A glutamate on the face of a helix stood at the center of this site, met by a threonine and two tyrosines of the starting binder. The target was a putative oxidoreductase from Bacillota, possibly a single domain of it, and the binder was a 63-residue minibinder. All structures and binding changes described here came from computation, and none was observed experimentally.

Target sequence: MNQTIKDLLERRSIRKYKSEQISNEELEMILEAGTYAPSSMGKQSAILIAVQDKETIEELERLNASFSPNPKSKPFYGAPTVVLVLGDKNNKNNIKDGSLCMGNMMNAAHSLNIGSCWINRVYETFESEEGKSLLKKWGGWGVYWSWSLYSWLSRL

Starting binder: MRWRRRLRVRLRKTEYGALVVEFYDDDGDILIWIYGWPNEEAEKFFLRLEEEAEKLRRRRRRR

Modelled complex:
Amino acid sequence: MNQTIKDLLERRSIRKYKSEQISNEELEMILEAGTYAPSSMGKQSAILIAVQDKETIEELERLNASFSPNPKSKPFYGAPTVVLVLGDKNNKNNIKDGSLCMGNMMNAAHSLNIGSCWINRVYETFESEEGKSLLKKWGGWGVYWSWSLYSWLSRL
Amino acid sequence: MRWRRRLRVRLRKTEYGALVVEFYDDDGDILIWIYGWPNEEAEKFFLRLEEEAEKLRRRRRRR
Repeated sequence: MNQTIKDLLERRSIRKYKSEQISNEELEMILEAGTYAPSSMGKQSAILIAVQDKETIEELERLNASFSPNPKSKPFYGAPTVVLVLGDKNNKNNIKDGSLCMGNMMNAAHSLNIGSCWINRVYETFESEEGKSLLKKWGGWGVYWSWSLYSWLSRL
Repeated sequence: MRWRRRLRVRLRKTEYGALVVEFYDDDGDILIWIYGWPNEEAEKFFLRLEEEAEKLRRRRRRR
């Protein structure tokens, strides 16, 4: 059994993370893998946003939790990096393409011994006025959006 | 106080040709990474993002 198949079979969602940040090189490999995911007609229109700013992660977490049955929950599980996948809203396959980017990144992270978890409620988060305001801070990414946040497990 | 840190921005291409915008602080730590595969629309957008960030830095230096 080759290592690729083994990784695909063994990857699991991780919901307990250390505060130690992954390296820039590790994050870059994960994001690059995401950009190589299959896309409708080869357009590769997904935009990947990795957030490592603690205050921004906390703001995103509070907003995400506000749409859950327990608004005091910690839906990001203390992850030190969060990745958003945004799709071009003018691309009718944007959700499918973004989901494939997400799948690629989760398996790439696992291959580096980095945990990840697909986080729900991204739609509610970025349809809200607070979420749209956050995207505007990053250069008006409000014309793109998709379903996904990652959480990473830091190494020891 | 819309942005607390003095974030700088730079645009680069990866070895594999993807476009990257990095928002980094005065210590050189990258706080936000924006990654996209180059196409005409994406490239124009990334270049505009860099230009807007430069304008903000120039306004801070003018007194």

That glutamate, the target's Glu32, shared its helix with Leu27, Glu28, Leu31, Thr35 and Tyr36. The binder's third strand paired with the target's backbone at Leu48, Ala50, Gln52 and Asp53, laying binder Trp33 and Tyr35 against that helix. The binder's own helix rested on target Trp141. Each variant was compared with the working design, the best binder up to that point.

When Arg2→Trp was modeled, the complex was essentially unaffected. The arginine, in the binder's opening loop, had only grazed target Lys137, and the tryptophan found no lasting partner. A salt bridge from binder Arg5 to target Glu55 appeared without evident benefit.

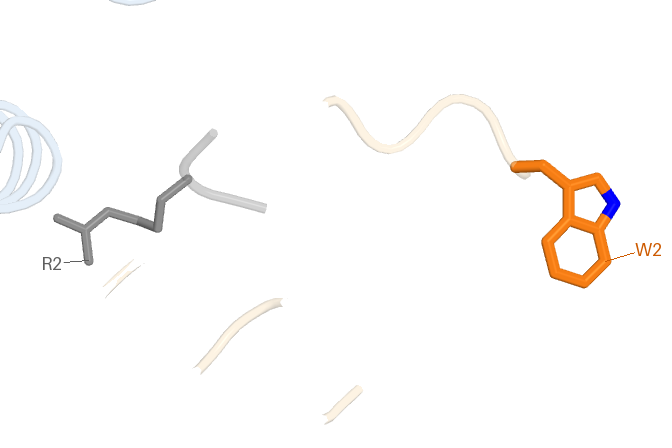
Arg2→Trp, with the old binder laid onto the new pose, the old side chain gray and the new one orange; target residues, blue in these close-ups, are too distant to be drawn here. These views use one predicted model apiece and draw its polar contacts as dashes; a bond that most other predictions lack is treated as absent in the text.

The mutant Arg2→Ile/Arg5→Met/Leu31→Phe/Phe46→Ile had diminished predicted binding and could not be placed reliably on the target. The edits removed the arginine that bridged to target Asp53, enlarged a strand residue lying against that aspartate, and shrank a helix residue resting on target Trp141. Without a dependable structure, the cause stayed open.

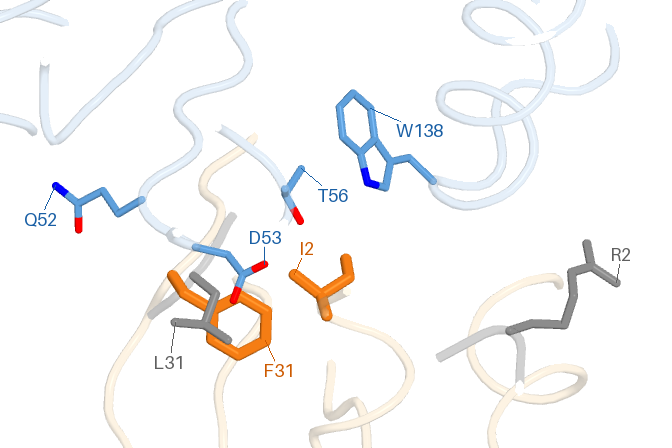
Leu31→Phe and Arg2→Ile, with target Gln52, Asp53, Thr56 and Trp138.

Met1→Leu/Trp33→Met/Trp37→Tyr, applied to the starting binder, yielded a far tighter predicted binder and became the working design. Binder Met33 kept the backbone bond to target Ala50 and lay against Leu27, Glu28 and Leu31, giving up the tryptophan's contacts with Asn24 and Gln52. Binder Tyr37 lost a hydrogen bond to target Gln44 but added packing on Thr35, while binder Leu1 reached target Leu134 and Lys137. Binder residues 16 and 18 also gained backbone bonds to target Tyr36. Smaller side chains may have let the binder settle better against the helix, though no edit was tested alone.

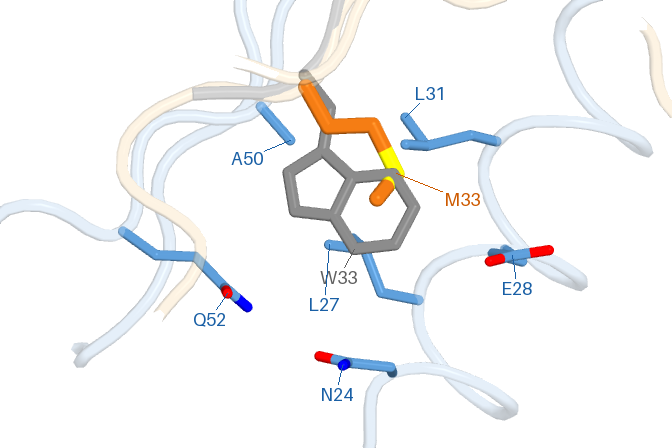
Trp33→Met, with target Asn24, Leu27, Glu28, Leu31, Ala50 and Gln52.

Pro38→Ala/Glu41→Met/Arg48→Gln likely disfavored complex formation, by a large predicted margin. Methionine in the binder's helix replaced a like-charge approach to target Asp88 with packing on Asp88 and Tyr144, and the glutamine merely brushed target Gly139 and Trp141. However, the proline's light touch on target Tyr36 vanished, and binder Tyr37 left target Thr35. Losing a rigid proline may have loosened that loop.

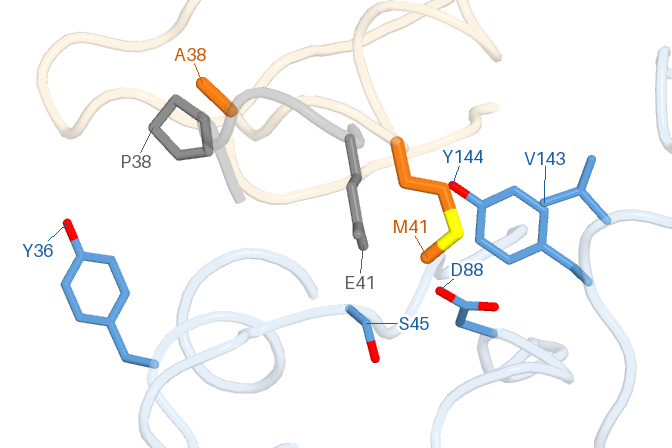
Glu41→Met and Pro38→Ala, with target Tyr36, Ser45, Asp88, Val143 and Tyr144.

With Tyr16→Glu included, the binder was expected to underperform the working design. The loop tyrosine had covered target Glu32 and Tyr36 and made a backbone bond to the latter, whereas the glutamate hardly reached either. Trading an aromatic ring for a negative charge beside Glu32 plausibly cost packing and added repulsion.

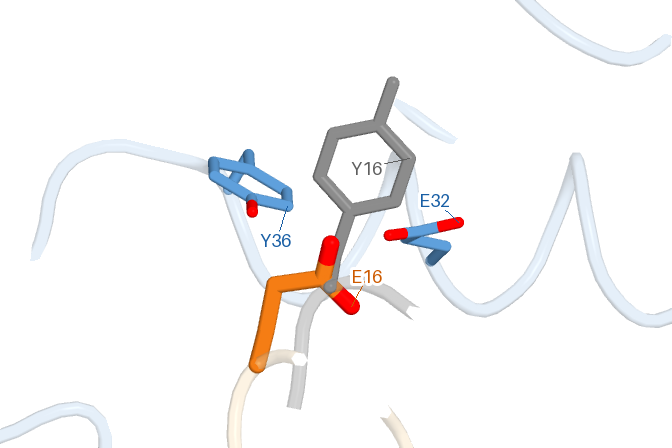
Tyr16→Glu, with target Glu32 and Tyr36.

In silico, Tyr35→Met raised affinity, and the edit was carried forward. The methionine kept the tyrosine's packing on target Glu28, Leu31 and Glu32 and its backbone bond to Leu48. Binder Thr14 gained contact with target Glu28 as binder Met33 lost it. With the partners at position 35 unchanged, the gain probably came from a flexible chain fitting the helix better than a rigid ring.

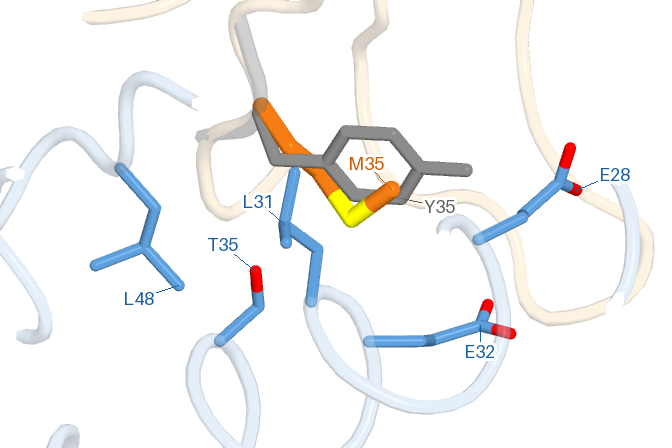
Tyr35→Met, with target Glu28, Leu31, Glu32, Thr35 and Leu48.

Modeling Leu1→Met/Thr14→Ala/Tyr37→Pro left the complex about as stable as before. Binder Met1 settled on target Thr56, Lys137 and Trp138, while Pro37 retained only target Gln44. The alanine lost the threonine's hydrogen bond to target Glu32, but the backbone of binder residues 15 to 17 now bonded to that glutamate. Gains and losses may have canceled.

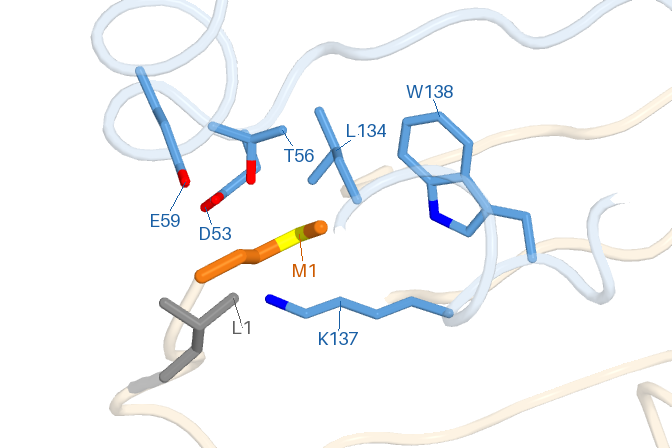
Leu1→Met, with target Asp53, Thr56, Glu59, Leu134, Lys137 and Trp138.

In the mutant Phe23→Met/Asn39→Gly/Ala42→Val, predicted binding was preserved. Methionine skimmed target Trp138 just as phenylalanine had, glycine gave up faint contacts with target Lys43 and Gln44, and valine found target Ser45. These exchanges at the margins of the interface apparently amounted to little.

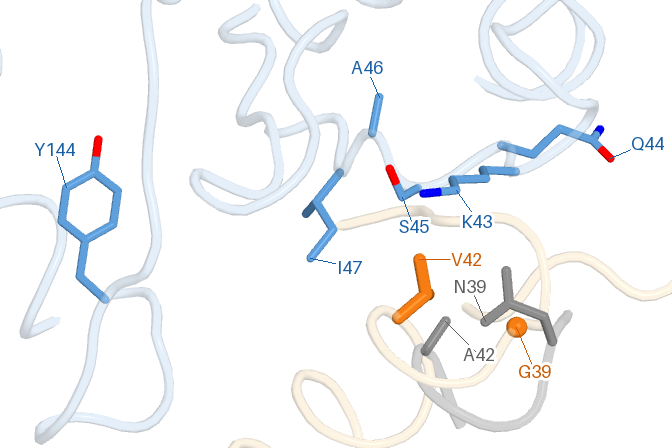
Ala42→Val and Asn39→Gly, with target Lys43, Gln44, Ser45, Ala46, Ile47 and Tyr144.

Applying Ile30→Leu/Met33→Arg/Pro38→Ala/Glu41→Arg yielded a looser binder in the prediction. Binder Arg41 formed a salt bridge with target Asp88, and Arg33 bonded to the backbone of target Asn24, but that put a charge against target Leu27 and Leu31. Binder Leu30 touched target Asn24 only lightly, and Ala38 lost target Tyr36. The charge on a hydrophobic patch and the missing proline were both plausible causes.

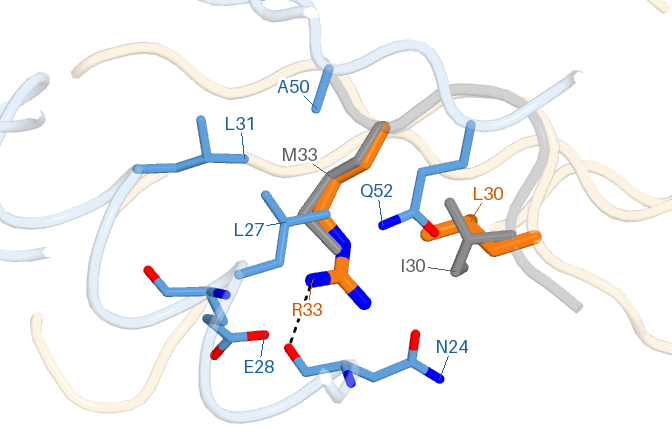
Met33→Arg and Ile30→Leu, with target Asn24, Leu27, Glu28, Leu31, Ala50 and Gln52.

Ala18→Ser likely left complex formation unaffected. The alanine, on the binder's second strand, had sat just at the edge of contact, and the serine formed hydrogen bonds with target Glu32 and Thr35. Such bonds may only have repaid the cost of taking polar groups out of water.

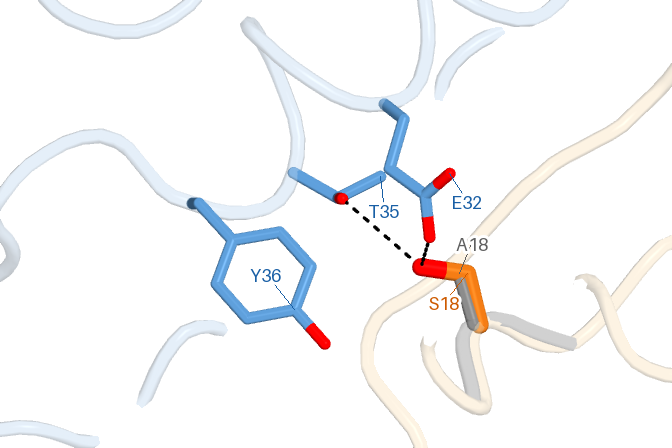
Ala18→Ser, with target Glu32, Thr35 and Tyr36.

As long as it carried Leu1→Asp/Met35→Tyr/Leu49→Gln, the binder was predicted to trail the working design. Position 1 had no stable partner before or after, and binder Gln49 added a bond to the backbone of target Gly139. The restored tyrosine, along with binder Thr14, lost packing on target Glu28. This agreed with the earlier preference for methionine at 35, although the other edits could have contributed.

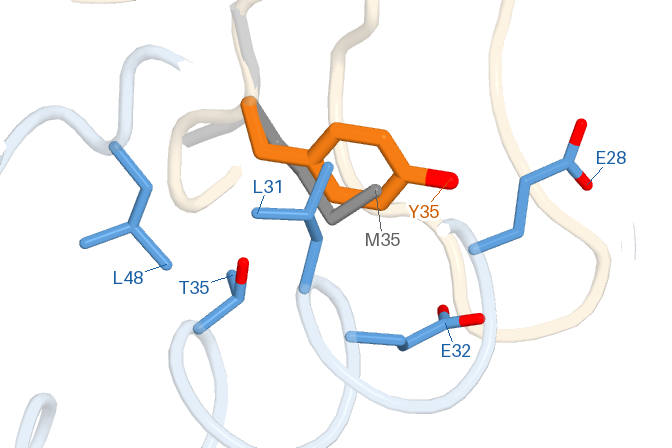
Met35→Tyr, with target Glu28, Leu31, Glu32, Thr35 and Leu48.

In silico, Trp3→Val/Thr14→Arg/Gly17→Leu/Tyr37→Arg lowered affinity sharply. Binder Arg37 kept the tyrosine's partners, but position 3 lost target Lys137, position 14 lost Glu28 and Glu32, and position 17 lost its faint touch on Glu32 and Tyr36. The salt bridge from binder Arg12 to target Glu28 gave way to bridges from binder Arg6 and Arg8, suggesting a shifted sheet. Larger side chains around the turn may have displaced it.

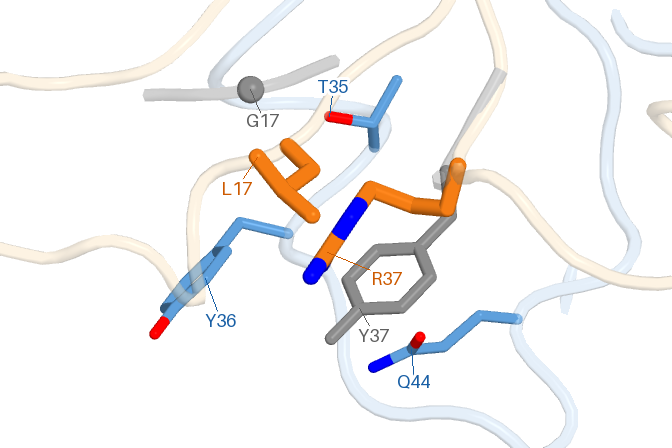
Tyr37→Arg and Gly17→Leu, with target Thr35, Tyr36 and Gln44.

When Ile30→Leu was modeled alone, the stability of the complex hardly changed. Both isomers packed on target Asn24 from the loop before the binder's third strand, and binder Met33 regained target Glu28. This edit was therefore an unlikely cause of the loss in the earlier variant that contained it.

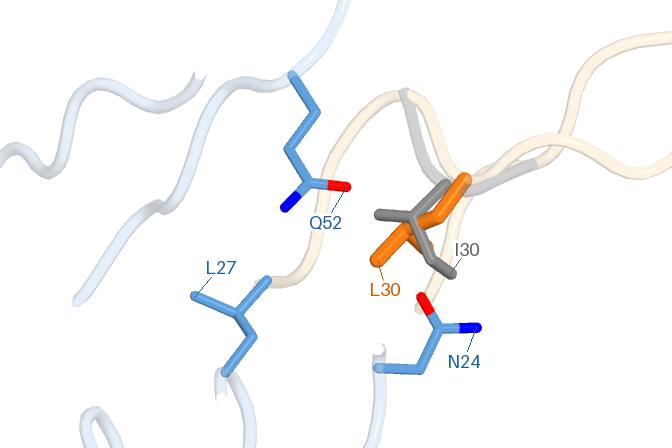
Ile30→Leu, with target Asn24, Leu27 and Gln52.

For the mutant Gly17→Tyr/Phe45→Tyr/Leu49→Thr, computed binding diminished. Binder Tyr17 only brushed target Tyr36, and Tyr45 exchanged target Ile47 for Trp141 and Tyr144. Binder Thr49 kept little of the leucine's packing on target Gly139. More polar side chains may have suited this hydrophobic face poorly, but the loss of the turn's glycine could also have mattered.

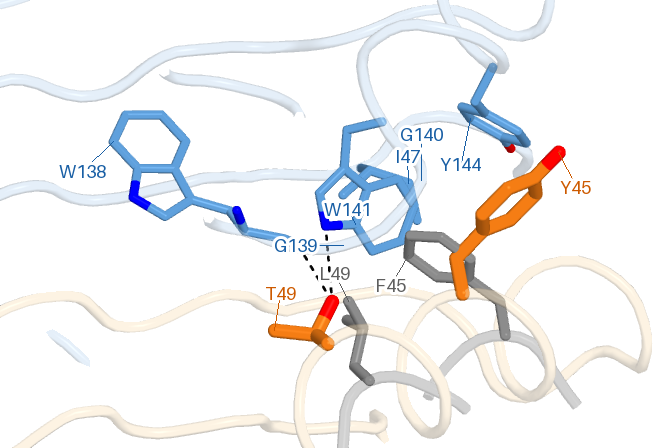
Phe45→Tyr and Leu49→Thr, with target Ile47, Trp138, Gly139, Gly140, Trp141 and Tyr144.

Thr14→Ser/Glu15→Arg/Ile30→Leu/Arg57→Ile yielded a tighter predicted binder, and all four edits entered the working design. Serine kept the threonine's packing on target Glu28 and Glu32 and its hydrogen bond to Glu32. The backbone of binder Arg15 bonded to both glutamates, and that of Tyr16 to Glu32. Binder Leu30 stayed on target Asn24, while Ile57 lay outside the interface. Similar backbone bonds had accompanied Thr14→Ala without a net gain, so reversing the charge beside this acidic patch may have helped, though that edit was not isolated.

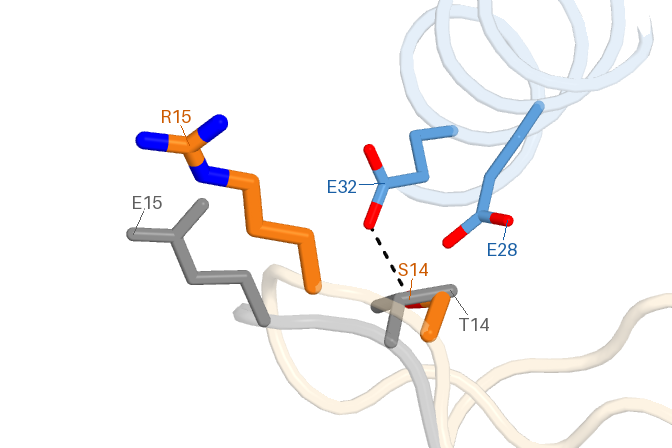
Thr14→Ser and Glu15→Arg, with target Glu28 and Glu32.

Ser14→Asn likely disfavored complex formation. The asparagine still bonded to target Glu32 but no longer packed on either glutamate, and the backbone bonds from binder Arg15 and Tyr16 to the glutamates disappeared. Since alanine, serine and threonine had all fitted here, the larger amide probably held the loop away from the helix.

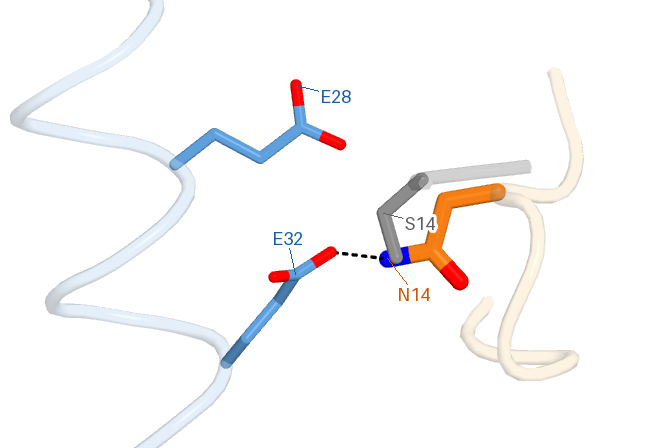
Ser14→Asn, with target Glu28 and Glu32.

With Arg2→Trp/Pro38→Ala/Arg59→Glu included, the binder was expected to fall short of the working design. This time the tryptophan packed on target Asp53 and Trp138, while position 59 remained out of contact. Binder Ala38 again lost target Tyr36, and Ser14 lost its packing on both target glutamates. Pro38→Ala was the suspect shared with earlier losses, although it was never tested alone.

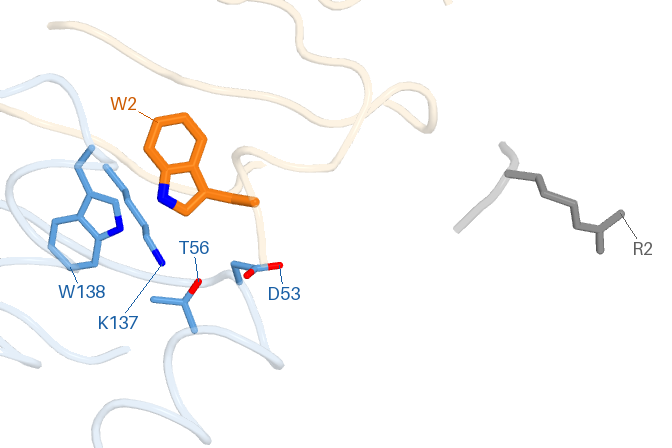
Arg2→Trp, with the old binder laid onto the new pose, and target Asp53, Thr56, Lys137 and Trp138.

In silico, Glu41→Arg did not appreciably alter affinity. Where the glutamate had no lasting partner, the arginine made a salt bridge with target Asp88 and bonded to the backbone of Tyr144. Binder Phe23 and Leu49, however, lost their packing on target Trp138 and Gly139, which may have offset the gain.

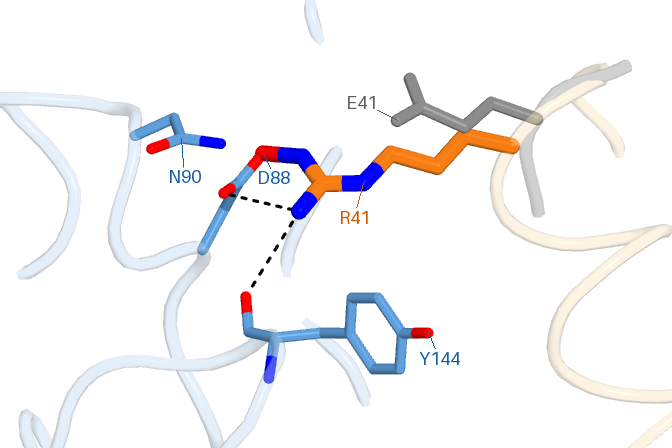
Glu41→Arg, with target Asp88, Asn90 and Tyr144.

The best design combined Met1→Leu/Thr14→Ser/Glu15→Arg/Ile30→Leu/Trp33→Met/Tyr35→Met/Trp37→Tyr/Arg57→Ile. It was predicted to bind far better than the starting binder, with a confidently modeled interface.

Final binder: LRWRRRLRVRLRKSRYGALVVEFYDDDGDLLIMIMGYPNEEAEKFFLRLEEEAEKLIRRRRRR

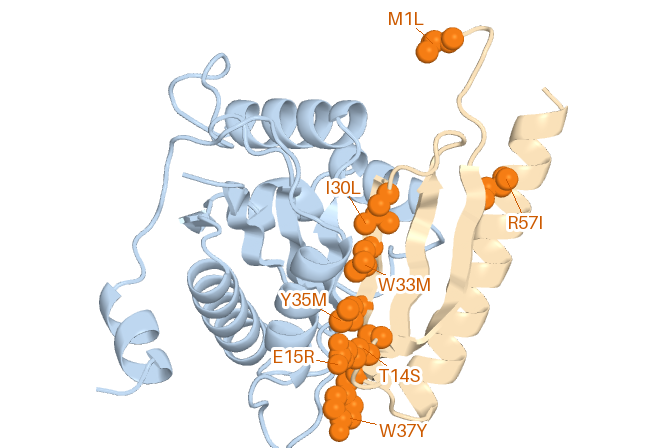
The whole final complex, with the target pale blue, the binder pale orange and the side chains that differ from the start as orange spheres.

The predictions favored a binder whose strand, at positions 31 to 35, paired with the target's backbone from Leu48 to Asp53 and placed flexible, nonpolar side chains at 33 and 35 against target Leu27 and Leu31. The evidence for methionine was direct at 35 and came from combined edits at 33. Near target Glu28, Glu32 and Tyr36, they favored a small residue at binder position 14, tyrosine rather than glutamate at 16, and backbone free to bond to the glutamates. The best design also had arginines at 12 and 15 by this acidic patch, Tyr37 on target Thr35, Tyr36 and Gln44, and hydrophobic residues at 32, 34, 45, 46 and 49 covering the target's strand and the region from Trp138 to Trp141.

The predictions argued against a larger side chain at binder position 14 and an acid at 16. More tentatively, they argued against a charge at 33, bulk in place of Gly17, polar replacements at 45 and 49, and removal of Pro38. An added hydrogen bond or salt bridge brought no predicted gain by itself, and close fit against the target's helix appeared to matter more.